# Side-chain edits in a minibinder for a conserved Sulfolobaceae protein

The target is a conserved protein from Sulfolobaceae.

Target sequence: MSSTEEKVLEKLDYRILEINNISRSADVSCIIITNRPPASEIIEDIKKTVNVLSVFSFLSTIKAKGKVKDFIELANKDYVKFIMLDEVLVKLEELM

Starting binder sequence: MREAIYKAIYLLTRDSQTNEEAYEAAKRNYNIYKALGEREIAEALQILIDLFERKDEEAERERQ

The two are predicted to dock like this:
């Protein structure tokens, strides 16, 4: 059954899916919108998967960076409303 | 309108680190998109500006 995949697709910026199809391990920053103000429990749960950069508590929004595949996994969480792509990250090490 | 709200949140948070910076970004982007005639996104930004101002008022009262 693809119902879980359809539910996740509704929570994800299509650009995240496109990047995942190219490379599941691509480094990205994303903007995560939560269903409720992100209490410390939600923030700590997100930190288990990606690196939290900023918390906008007035907007129920968290900016984070990590692997694109990990953001897709986060969309399965019941507290996640939507995840938008912020940017694709290029590491300086990869340029050297 | 849902999509406009998400786009507005993106605009506020991409270059911001704090609620205050996001609030200033909301006011700046509202003026830009209103001038461009982008009515739906400008309305979404106004909704978020109003939300910030209500949250600030609530926080101020709690400190008193």
């Amino acid at each position: 059954m693809s119902s879980t995949e359809e539910k996740v697709l509704e929570k994800l910026d299509y650009r995240i899916l496109e990047i995942n199809n190219i490379s599941r391990s691509a480094d990205v920053s994303c903007i995560i919108i939560t269903n409720r103000p992100p209490a410390s429990e939600i923030i700590e749960d997100i930190k288990k998967t990606v690196n939290v950069l900023s918390v906008f508590s007035f907007l129920s929004t968290i900016k984070a960076k990590g692997k694109v595949k990990d953001f897709i996994e986060l969309a399965n969480k019941d507290y996640v409303k939507f995840i938008m792509l912020d940017e694709v990250l290029v590491k300086l090490e990869e340029l050297m | 309108m849902r999509e406009a709200i998400y786009k507005a949140i993106y605009l506020l948070t991409r270059d911001s680190q704090t609620n205050e910076e996001a609030y200033e970004a909301a006011k700046r982007n509202y003026n830009i998109y209103k001038a461009l005639g982008e009515r739906e996104i400008a309305e979404a930004l106004q909704i978020l500006i109003d939300l910030f101002e209500r949250k600030d008022e609530e926080a101020e009262r709690e400190r008193q």

All structures and outcomes here come from computed models of the complex, and none is measured.

## Y10W/F52V

How does the starting binder respond to Y10W in helix 1 together with F52V in helix 3?

The design ranks worse, so the start remains the parent, the design on which further edits are made. In the parent, Tyr10 lies against the target's Ile31 and Met84, and Phe52 against its Phe58 and Leu59. The edited binder cannot be placed reliably, and this comparison does not separate the two edits.

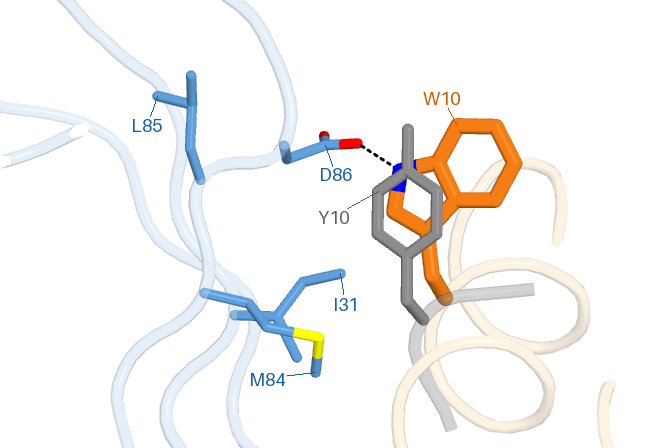
Y10W near target Ile31, Met84, Leu85 and Asp86, with the old side chain gray, the new one orange and target residues blue. These views use one predicted model apiece and draw its polar contacts as dashes; the description keeps to bonds found in a majority of the models.

## F52V

What does F52V do alone?

It also scores below the parent, with an uncertain binding position, and is dropped. Valine is hydrophobic but probably too short to cover target Phe58 and Leu59 as the ring does. Since F52V is harmful by itself, the effect of Y10W remains open.

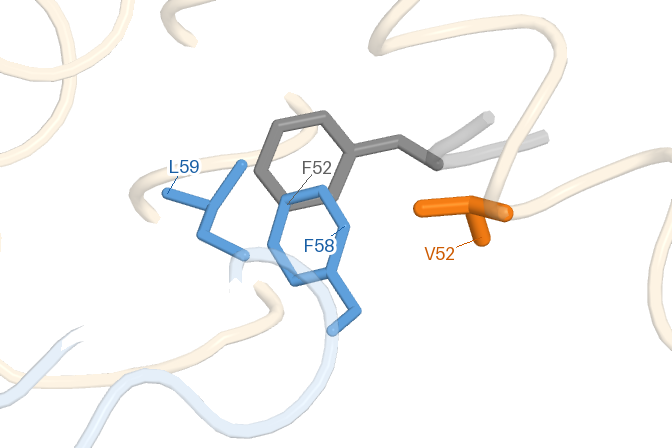
F52V beside target Phe58 and Leu59.

## I9L

Does it matter if I9L exchanges one isomer for another in helix 1?

Yes, predicted affinity is lower, and the parent keeps Ile9. Isoleucine contacts Ile33 and Thr61 on the target's strands, whereas leucine meets Ile33 and the loop residue Leu59. With size and hydrophobicity nearly equal, the position of the branch seems to decide the fit.

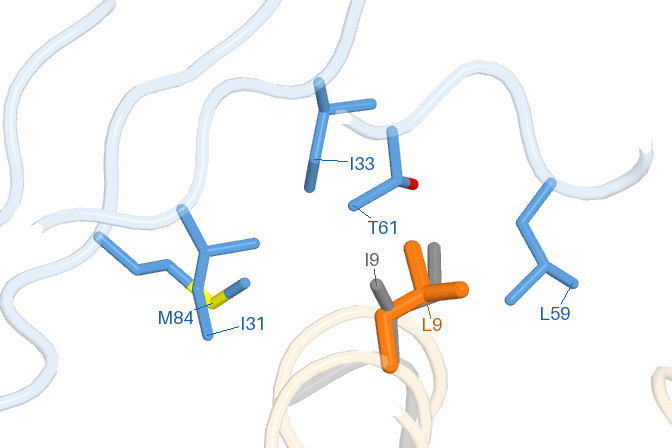
I9L among target Ile31, Ile33, Leu59, Thr61 and Met84.

## Y6E

What follows when Y6E puts an acid early in helix 1?

The design ranks far worse and is set aside. Binder Tyr6 rests on the target's Ile33 and Phe82, but with glutamate no dependable complex emerges. The likely cost is twofold: a broad aromatic face disappears, and a charge arrives beside nonpolar side chains.

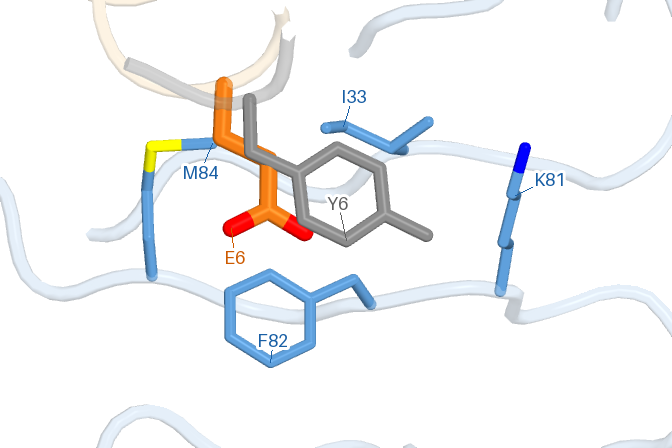
Y6E with target Ile33, Lys81, Phe82 and Met84.

## S16I/F52L

How does S16I, in the loop after helix 1, fare alongside F52L?

Together they score far below the parent, and neither is kept. Binder Ser16 sits against target Phe56 and makes a backbone hydrogen bond to target Lys63. Isoleucine may crowd this loop, while leucine may cover target Phe58 and Leu59 less well than phenylalanine. The new model is too uncertain to show either effect, and neither edit is isolated.

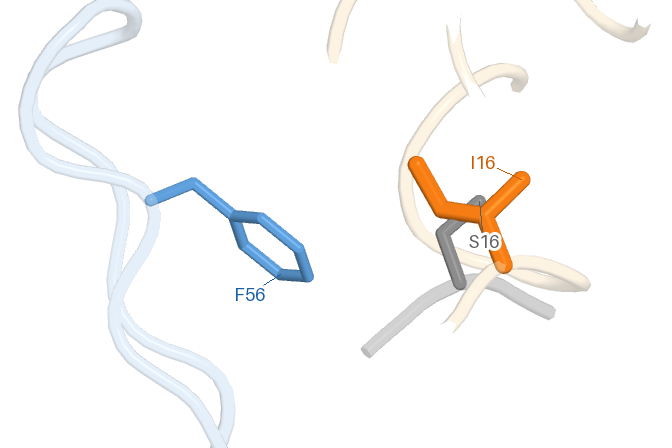
S16I next to target Phe56.

## T13W

What is the effect of T13W, near the end of helix 1?

Predicted affinity is far lower, so Thr13 stays. In the parent it nestles against target Phe56, with its backbone hydrogen-bonded to target Lys63. Tryptophan leaves the binder without a credible placement, plausibly because the chains approach too closely here to admit a double ring.

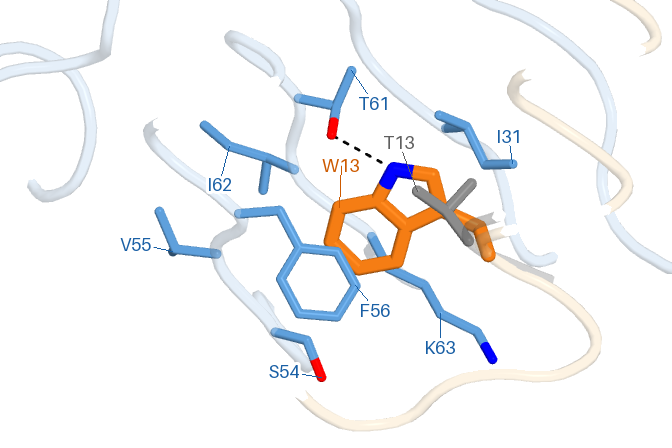
T13W amid target residues including Ile31, Phe56, Thr61 and Lys63.

## Q17D

Where does the loop edit Q17D place the design?

It ranks better and becomes the parent. Both Gln17 and Asp17 of the binder hydrogen-bond to target Ser54, so the contacts alone do not explain the gain. A shorter, charged side chain may accept that bond more favorably while giving up less freedom of motion.

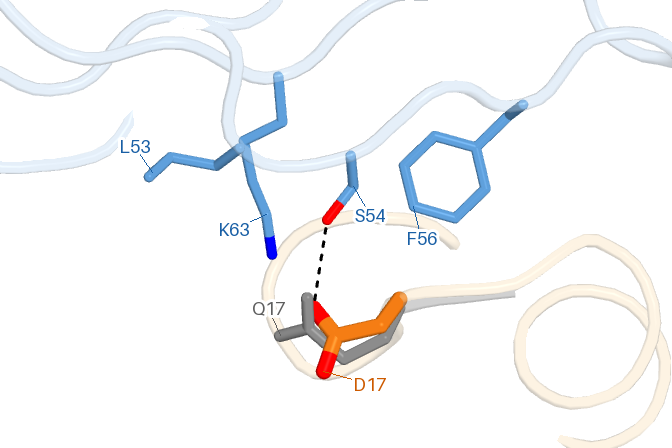
Q17D with target Leu53, Ser54, Phe56 and Lys63.

## Y10R/L12N

What happens when Y10R/L12N makes helix 1 more polar?

The design scores about level with the parent, which is retained. Binder Arg10 keeps tyrosine's contacts with target Ile31 and Met84, adding hydrogen bonds to the target backbone at Leu85 and Asp86 and a salt bridge to Asp86. However, it also approaches the like charge of target Arg15.

Binder Leu12 only grazes target Leu59, and Asn12 has no consistent target partner. Binder Ile9 also loses target Ile33. Gains and losses may cancel, though each edit's share is unknown.

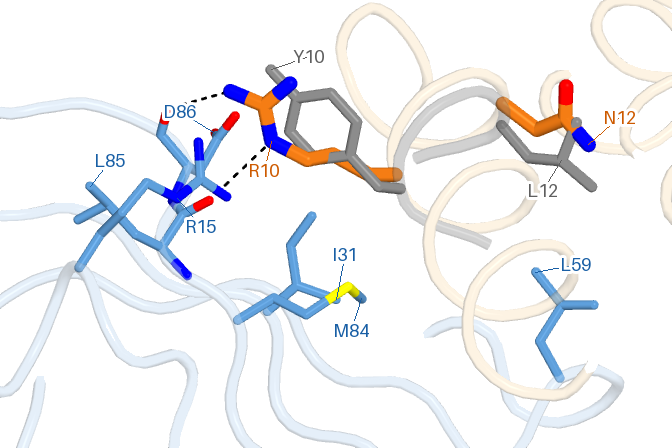
Y10R/L12N with target Arg15, Ile31, Leu59, Met84, Leu85 and Asp86.

## T13S

How does the design rank when T13S removes a methyl group?

It ranks worse, and the parent keeps threonine. Serine preserves the contact with target Phe56 and the backbone bond to target Lys63, but binder Ile9 no longer reaches target Ile33. Threonine's methyl may help seat the helix, although the previous design loses that same Ile9 contact without a net cost.

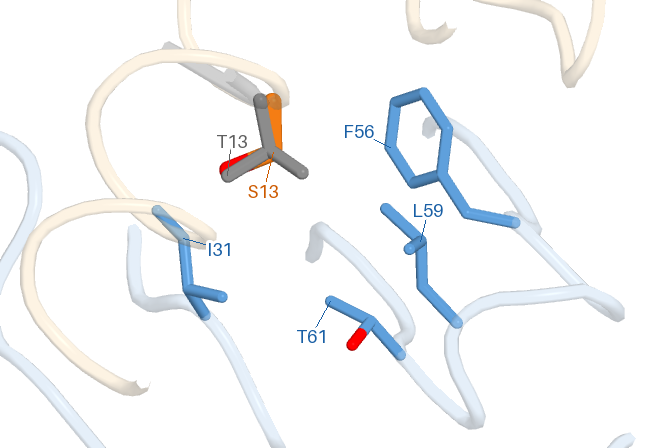
T13S near target Ile31, Phe56, Leu59 and Thr61.

## F52M

What comes of trading a ring in helix 3 for a flexible chain, as in F52M?

Predicted affinity is higher, and F52M joins Q17D in the parent. Met52 still contacts target Phe58 and Leu59. In addition, binder Leu48 now meets target Leu59, and binder Asp56 meets target Phe58. Long and unbranched, methionine may offer the reach that valine lacks while letting its neighbors settle against this target loop.

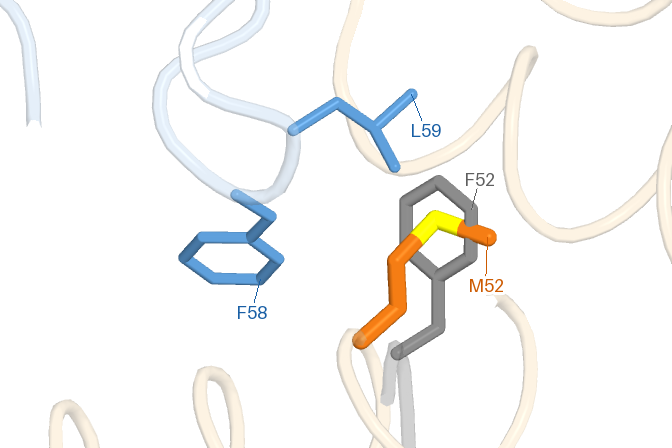
F52M beside target Phe58 and Leu59.

## T13E/S16F

How do T13E and S16F act together where helix 1 runs into the loop?

The pair ranks far worse and is discarded. The parent's Thr13 and Ser16 both touch target Phe56 and bond through the backbone to target Lys63, whereas the new design has no trustworthy arrangement. A buried charge, an oversized ring or both could be responsible.

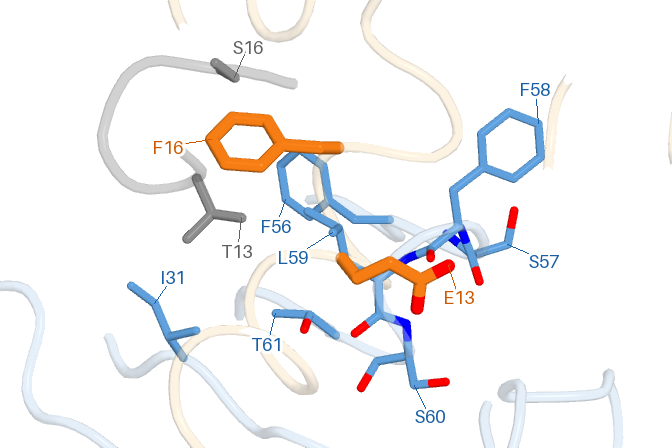
T13E/S16F laid onto the parent's pose, with target Ile31 and Phe56 through Thr61.

## I9A

What does shortening a helix 1 side chain with I9A do?

This design scores far below the parent, so Ile9 remains. In the current parent it spans target Ile33, Thr61 and Met84, but with alanine the binding position becomes doubtful. Alanine suits a helix, yet it probably leaves a gap over this largely hydrophobic surface.

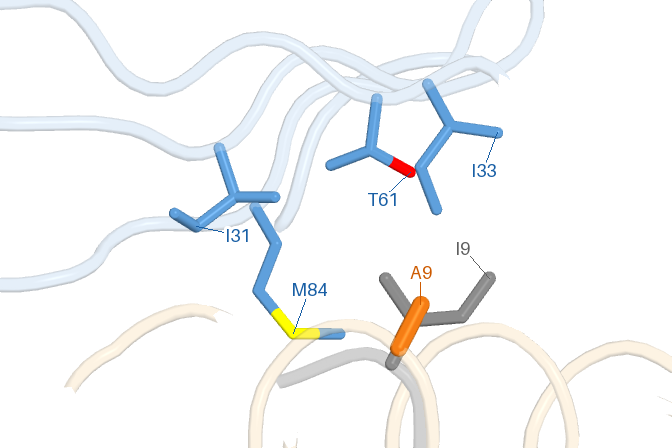
I9A among target Ile31, Ile33, Thr61 and Met84.

## A22L

And what does lengthening a helix 2 side chain with A22L do?

Predicted affinity is much lower, and the parent keeps Ala22. Alanine touches target Phe56, and leucine reaches target Leu59 as well. Elsewhere, though, binder Ile9 loses target Ile33, binder Ser16 loses its backbone bond to target Lys63, and binder Asn19 loses its bond to the backbone of target Phe58. The extra bulk appears to wedge the surfaces apart.

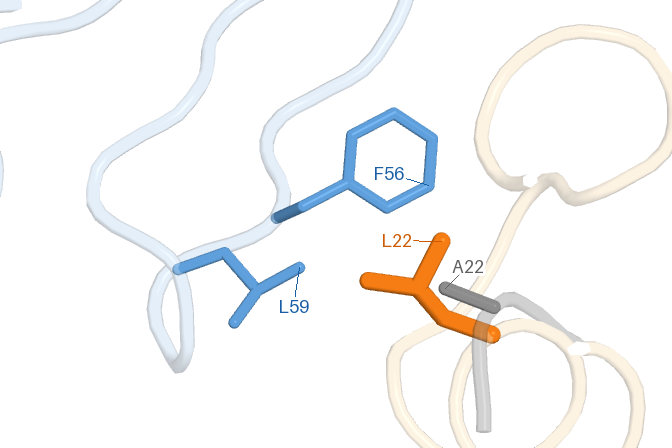
A22L against target Phe56 and Leu59.

## Y10M

Does Y10M, which replaces a helix 1 ring with methionine, change the ranking?

The ranking is about the same, and the parent stays as it is. Met10 covers target Ile31 and Met84 as tyrosine does, and also touches target Asp86. Together with the arginine design, this suggests that a long nonpolar stretch can stand in for the ring.

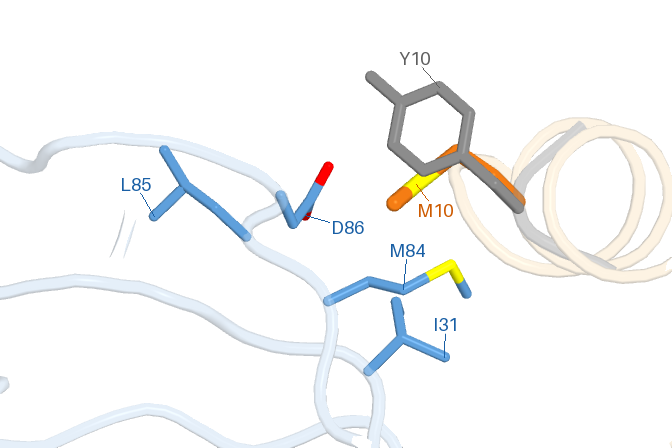
Y10M with target Ile31, Met84, Leu85 and Asp86.

## R14S/D56M

What results from combining R14S in helix 1 with D56M in helix 3?

The design scores above the parent, and both edits are carried forward. Binder Ser14 retains arginine's backbone bond to target Lys63 and adds a hydrogen bond to target Asp86. Binder Met56 lies against target Phe58 as aspartate does, presumably as a better nonpolar partner. Meanwhile, binder Leu48 loses target Leu59, and binder Met52 loses target Phe58. Either edit, or both, could supply the net gain.

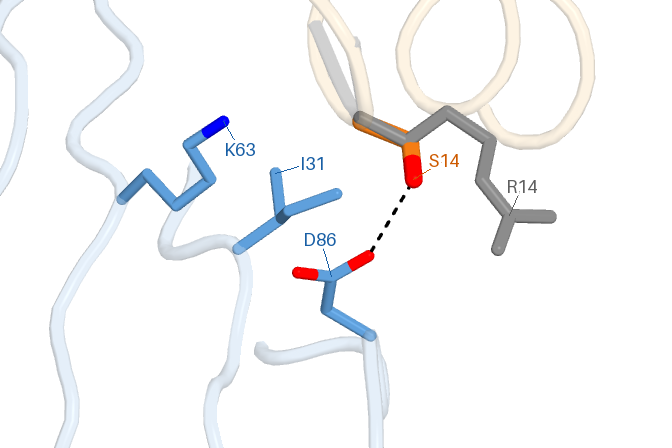
R14S near target Ile31, Lys63 and Asp86.

## T13Y

How does this parent respond to T13Y in helix 1?

The design ranks far worse, and the edit is dropped. Threonine's contact with target Phe56 and backbone bond to target Lys63 give way to a complex that cannot be modelled with confidence. Tyrosine retains a hydroxyl but, like tryptophan, is probably too large for the space.

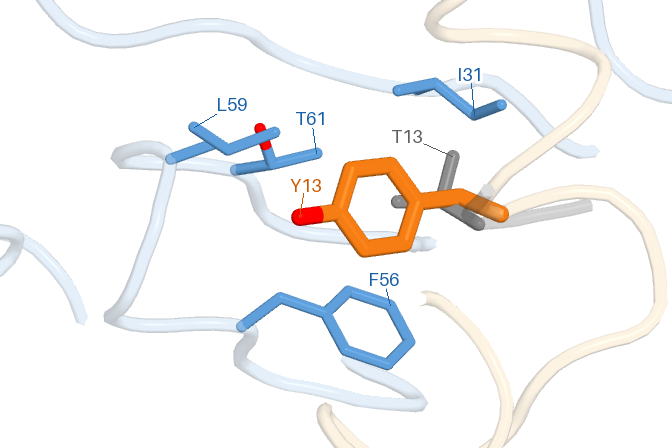
T13Y with target Ile31, Phe56, Leu59 and Thr61.

## Q17D/R14S/F52M/D56M

The best design overall carries these four edits and ranks far better than the start, with a confidently predicted interface.

Final binder sequence: MREAIYKAIYLLTSDSDTNEEAYEAAKRNYNIYKALGEREIAEALQILIDLMERKMEEAERERQ

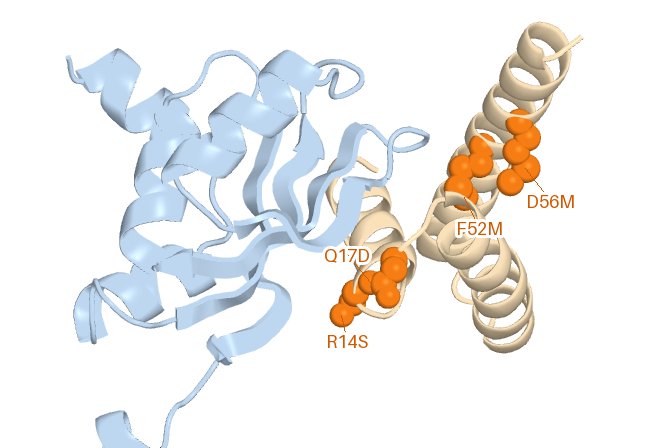
The whole final complex, with the target pale blue, the binder pale orange and the side chains that differ from the start as orange spheres.

## What this target wants from a binder

The predictions favor hydrophobic cover from helix 1 over the target's Ile31, Ile33, Phe82 and Met84. On the binder, that means tyrosine over an acid at position 6, and isoleucine over leucine or alanine at 9. Position 10 is more tolerant, accepting methionine about as well as tyrosine.

Around target Phe56, they favor compact binder residues: Thr13, Ala22 and probably Ser16, which is only edited in pairs. Hydrogen bonds surround this close fit. Binder residues 13, 14 and 16 make backbone bonds to target Lys63, binder Asp17 engages target Ser54, and binder Asn19 engages target Ser57 and the Phe58 backbone.

At the target's Phe58 and Leu59, the models favor a long, flexible, nonpolar side chain at binder position 52, with binder Lys55 and Met56 lying against Phe58. Met56 is supported only jointly with binder Ser14, which bonds to target Asp86.

The edits to avoid, by these predictions, are added bulk at binder positions 13 and 22, glutamate at 6, and shortening to alanine at 9, serine at 13 or valine at 52.